The target was a transcriptional regulator LacI/GalR-like sensor domain-containing protein from Victivallales.

Target sequence: MSRDIQHRADRLYETLQSELDRFVVSQRFFSIRELIRRHRVSRRIVEKVLARLEKEEQIRIEPARGIFVCERRRNTRIITSVHYDWPAEYLQKLDTAIEKEVKAHPGWVFSRAFFSPDSEIRFVEFLKKVHGDAILLILPFFRLGQQEIAEILGLPTPMIFLGNDILCEGVNAIDSLPEEAGMRAAECLLRNGHRRIALILSEPQSVGSWRRNDAFLAYLRLHGVSPRIIDCEVRSGEASCAKTHDRMTAYLRRYGADFSGCFATSDYSAFGVVSACRECGYGVPEEISVIGAGNIASAACFFPPLTTIADDLPGSVRAIREGLEELFCGGRFGIRTVPAGLIERQSVRNLAER

Starting minibinder sequence: MRNSDRFIEVMRKFFENVDEDKAQILFLFFMLLLRRHGITLRDLDDEDIDFEEFLEKVAKDLSKLSEDDLRKIEDYDDVRDFFRRLR

All structures were modeled, and every effect on binding is a prediction, not a measurement.

The first step, Met11Glu+Arg35Ile, ranked far worse than the starting binder, which remained the baseline. Arg35, in the binder's second helix, had formed salt bridges with target Asp175 and Glu179, whereas uncharged Ile only rested against Asp214. Met11 had grazed target Leu222, and Glu made no steady contact. Losing the salt bridges may have been costly, but the effects of the two swaps could not be separated.

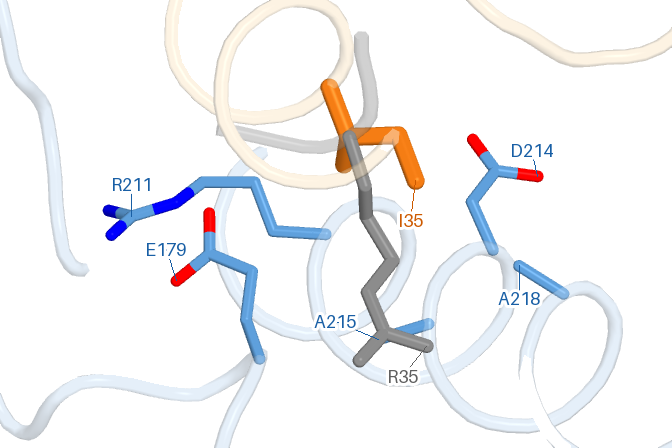
Arg35Ile near target Glu179, Arg211 and Asp214, with the old side chain gray, the new one orange and target residues blue. Throughout, dashed lines are the polar contacts of just the one model drawn; the description keeps to bonds found in a majority of the models.

Phe27Ile, also in the second helix, underperformed heavily in silico and was dropped. The Phe ring had lain against target Met183, Ala215, Ala218 and Tyr219. Ile kept Met183 and Tyr219 and reached Leu222, but lost both alanines. The smaller, branched side chain probably filled this hydrophobic patch less completely.

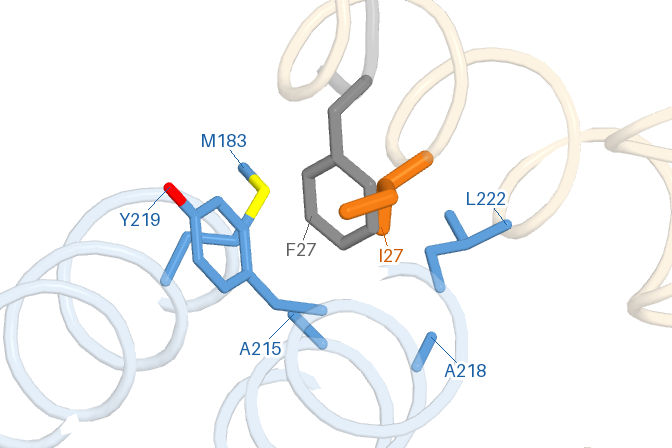
Phe27Ile with target Met183, Ala215, Ala218, Tyr219 and Leu222.

Gln24Leu+Arg87Tyr ranked worse and was also discarded. Leu24 touched target Met183 and Tyr219 just as Gln had. At the binder's C-terminus, Tyr87 gave up the salt bridge to target Glu169 and found no lasting partner. Neither swap offered an evident gain, although which caused the decline was unresolved.

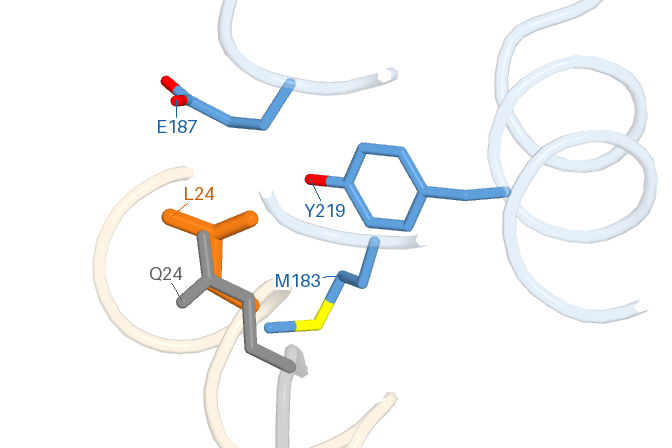
Gln24Leu with target Met183, Glu187 and Tyr219.

Ser4Tyr+Ile8Trp, in the first helix, was predicted to be severely damaging and left the baseline in place. Tyr4 leaned on target Arg221 without the hydrogen bond that Ser had made. Trp8 kept Ile's contact with target Leu222 but traded Arg221 for Ala218, and binder Arg12 lost its hydrogen bond to the Leu222 backbone. Together, the bulky rings may have disturbed how this helix sat.

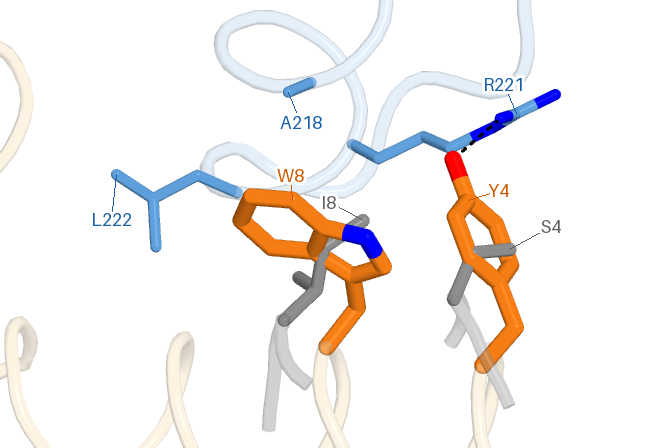
Ser4Tyr+Ile8Trp with target Ala218, Arg221 and Leu222.

Leu41Trp outperformed the baseline in silico and replaced it. In the loop after the second helix, Leu had reached only target Ala218, while Trp spanned Asp214, Ala218 and Arg221. The broad indole ring plausibly covered more of this target helix. That appeared to outweigh losses elsewhere, including the salt bridge from binder Arg35 to target Asp175.

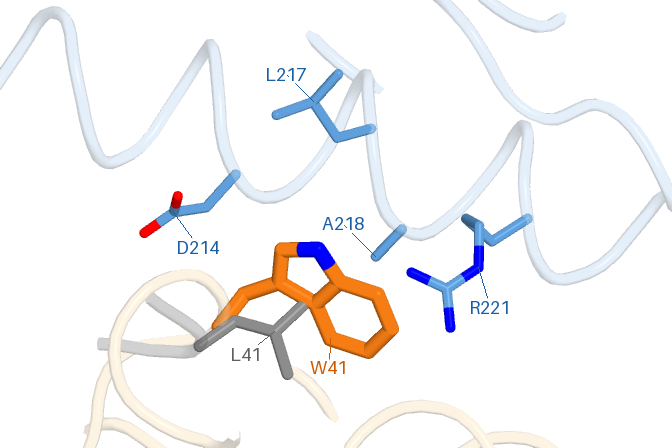
Leu41Trp with target Asp214, Leu217, Ala218 and Arg221.

Gln24Lys was predicted to be tolerated, with no real gain, and was not retained. In the new baseline, Gln24 hydrogen-bonded to target Arg184 and Tyr219. Lys kept the contact with Met183 but exchanged those bonds for a salt bridge to Glu187, apparently an even trade.

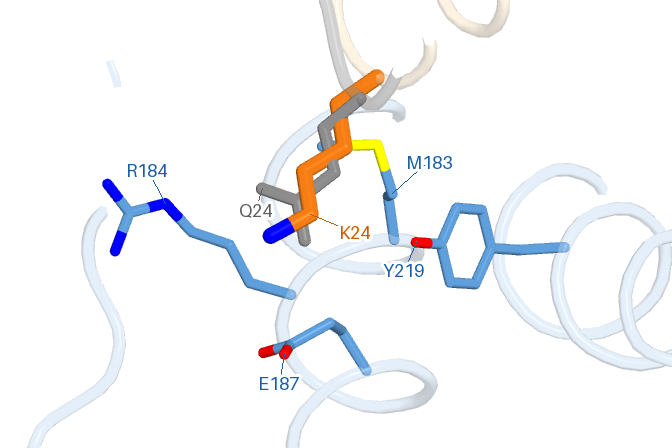
Gln24Lys with target Met183, Arg184, Glu187 and Tyr219.

With Phe27Ala, the design ranked far worse, so Phe stayed. Ala touched only target Tyr219, leaving Met183, Ala215 and Ala218 without their contact from this position. As with Ile, the result suggested that the patch needed the size and flat face of the aromatic ring.

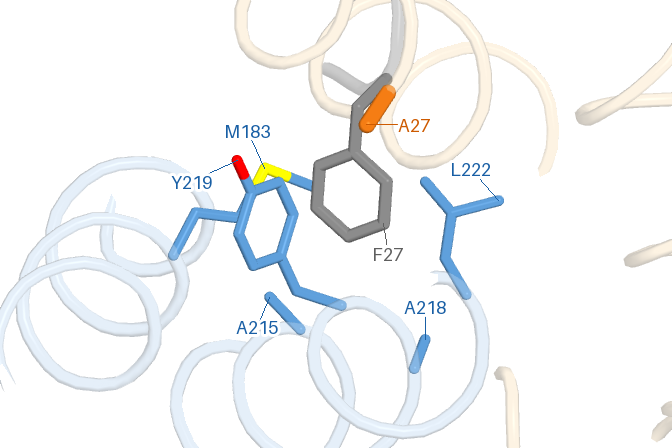
Phe27Ala with target Met183, Ala215, Ala218, Tyr219 and Leu222.

Arg35Tyr+Tyr76Phe ranked level with the baseline and was not adopted. Tyr35 lost the salt bridge to target Glu179, but it hydrogen-bonded to Asp214 and removed a positive charge from beside Arg211, changes that may have balanced. In the fifth helix, Phe76 kept Tyr's contacts with target Leu177 and Thr337, which therefore did not require the hydroxyl.

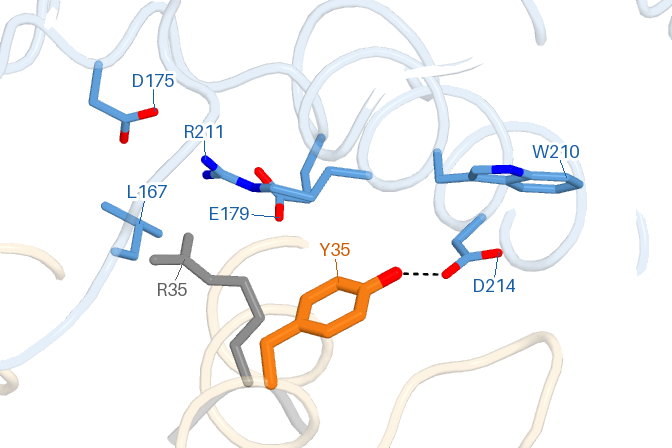
Arg35Tyr with target Asp175, Glu179, Arg211 and Asp214.

The next step, Phe15Tyr+Arg42Gln, was neutral in silico and likewise set aside. Tyr15 lay against target Leu222 as Phe had. In the loop, Arg42 had contacted target Trp210 and formed a salt bridge with Asp214. Gln instead hydrogen-bonded to Asp214 and touched Leu217, so a neutral polar group seemed able to stand in for the charge.

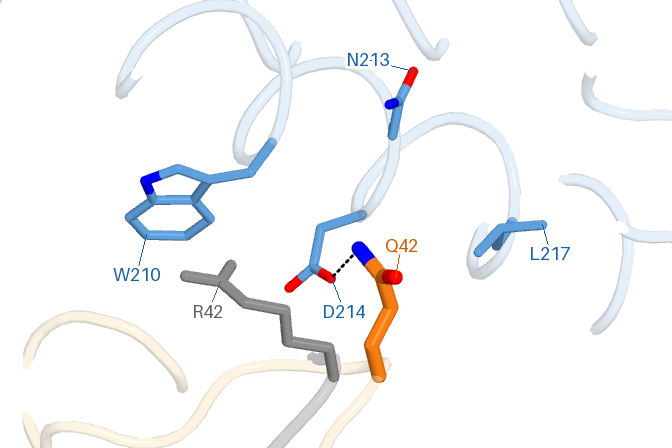
Arg42Gln with target Trp210, Asn213, Asp214 and Leu217.

Tyr76Val+Arg87Asn was predicted to be advantageous and became the baseline, alongside Trp41. Val76 retained target Leu177 but not Thr337, and Asn87 merely brushed Glu169 where Arg had formed a salt bridge. Meanwhile, binder Arg80 gained a salt bridge to target Asp175 and a hydrogen bond to Thr337. The smaller side chains may have let Arg80 settle there, though neither swap was tested alone.

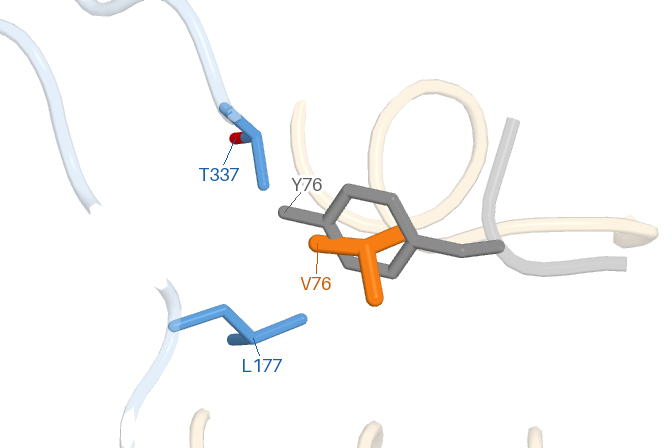
Tyr76Val with target Leu177 and Thr337.

Ile8Val+Val76Pro underperformed in silico and was not carried forward. Val8 still met target Arg221 and Leu222, and Pro76 still met Leu177, so the contacts did not explain the decline. Proline may have strained the fifth helix, or the shorter Val may have fitted more loosely.

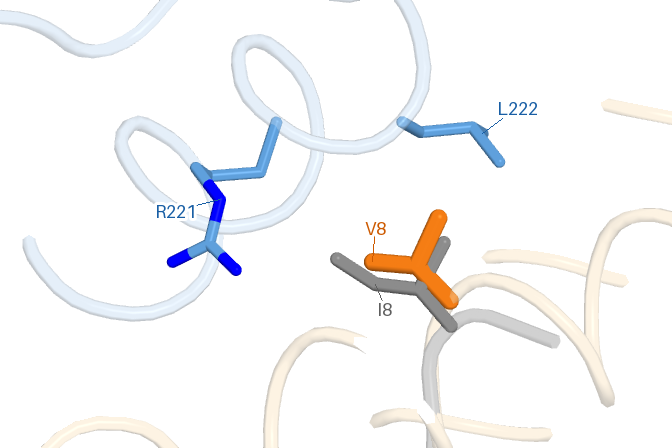
Ile8Val with target Arg221 and Leu222.

Gln24Lys, applied to the updated baseline, again ranked about the same and was not kept. Gln now touched only target Met183. Lys added contact with Glu187, this time without a salt bridge, and brought no predicted benefit.

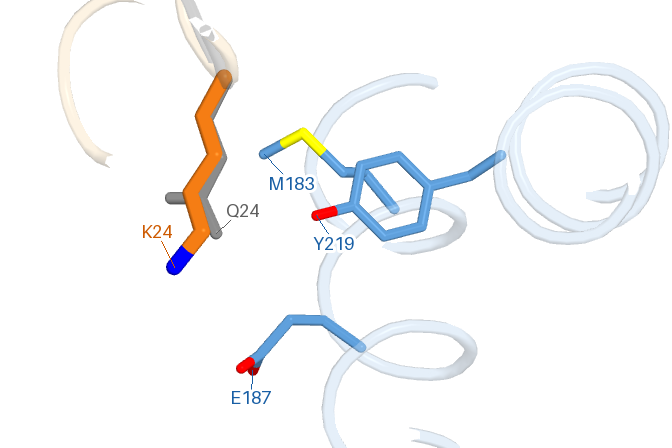
Gln24Lys with target Met183, Glu187 and Tyr219.

Arg35His ranked far worse, leaving the baseline unchanged. Arg had been resting against target Arg211 despite their like charges, whereas His hydrogen-bonded to Glu179 and Asp214 and also touched Trp210 and Arg211. These added contacts did not account for the outcome. The cost may have arisen elsewhere, since binder Ser4, Trp41 and Arg42 lost contact with target Arg221, Asp214 and Trp210, respectively.

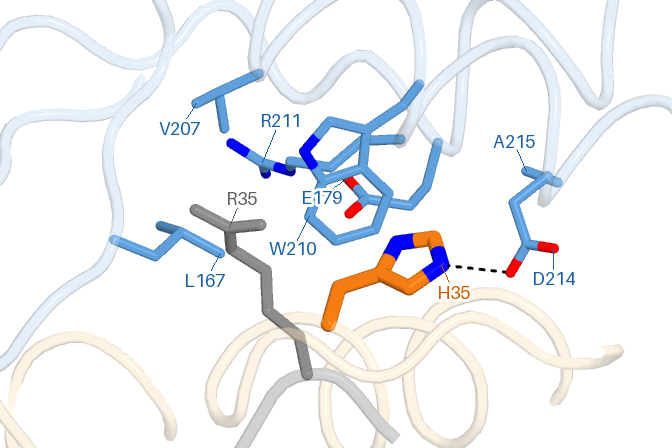
Arg35His with target Glu179, Trp210, Arg211 and Asp214.

Arg12Lys+Thr40His was predicted to be tolerated but no better, and was not adopted. Lys12 rested on target Leu222 without Arg's hydrogen bond to its backbone. In the loop, Thr40 had only skimmed target Asp214, while His lay against Trp210 and Arg211. This gain may have been offset in the first helix, where Ser4 and Ile8 lost their hold on target Arg221.

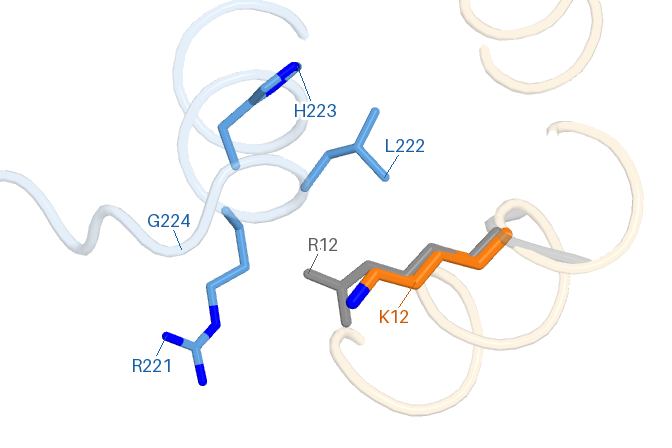
Arg12Lys with target Arg221, Leu222, His223 and Gly224.

The best design carried Leu41Trp+Tyr76Val+Arg87Asn. It ranked far better than the starting binder, and its interface was predicted with confidence.

Final sequence: MRNSDRFIEVMRKFFENVDEDKAQILFLFFMLLLRRHGITWRDLDDEDIDFEEFLEKVAKDLSKLSEDDLRKIEDVDDVRDFFRRLN

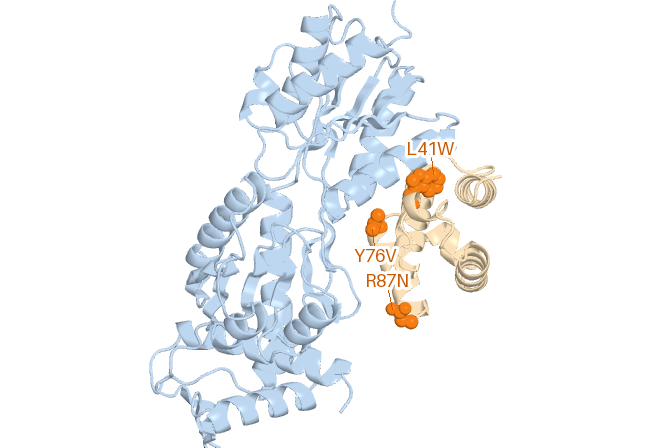
The final complex, with the target pale blue, the binder pale orange and side chains that differ from the start as orange spheres.

Overall, the predictions favored large aromatic side chains at two binder positions: Phe27 over target Met183, Ala215, Ala218 and Tyr219, and Trp41 across Asp214, Ala218 and Arg221. Hydrophobic Leu28 and Met31 accompanied them, although neither was varied. The first helix held target Arg221 and Leu222 through small polar Ser4, acidic Asp5, hydrophobic Ile8 and Phe15, and a hydrogen bond from Arg12. Val76 was favored jointly with Asn87, with Val on target Leu177 and Arg80 engaging Asp175 and Thr337.

Position 24 accepted Gln or Lys, and in paired swaps position 35 accepted Tyr for Arg and position 42 accepted Gln for Arg. The predictions argued most clearly against shrinking Phe27 or placing His at 35. They also disfavored bulky rings at both 4 and 8, and the pairs Met11Glu+Arg35Ile, Gln24Leu+Arg87Tyr and Ile8Val+Val76Pro.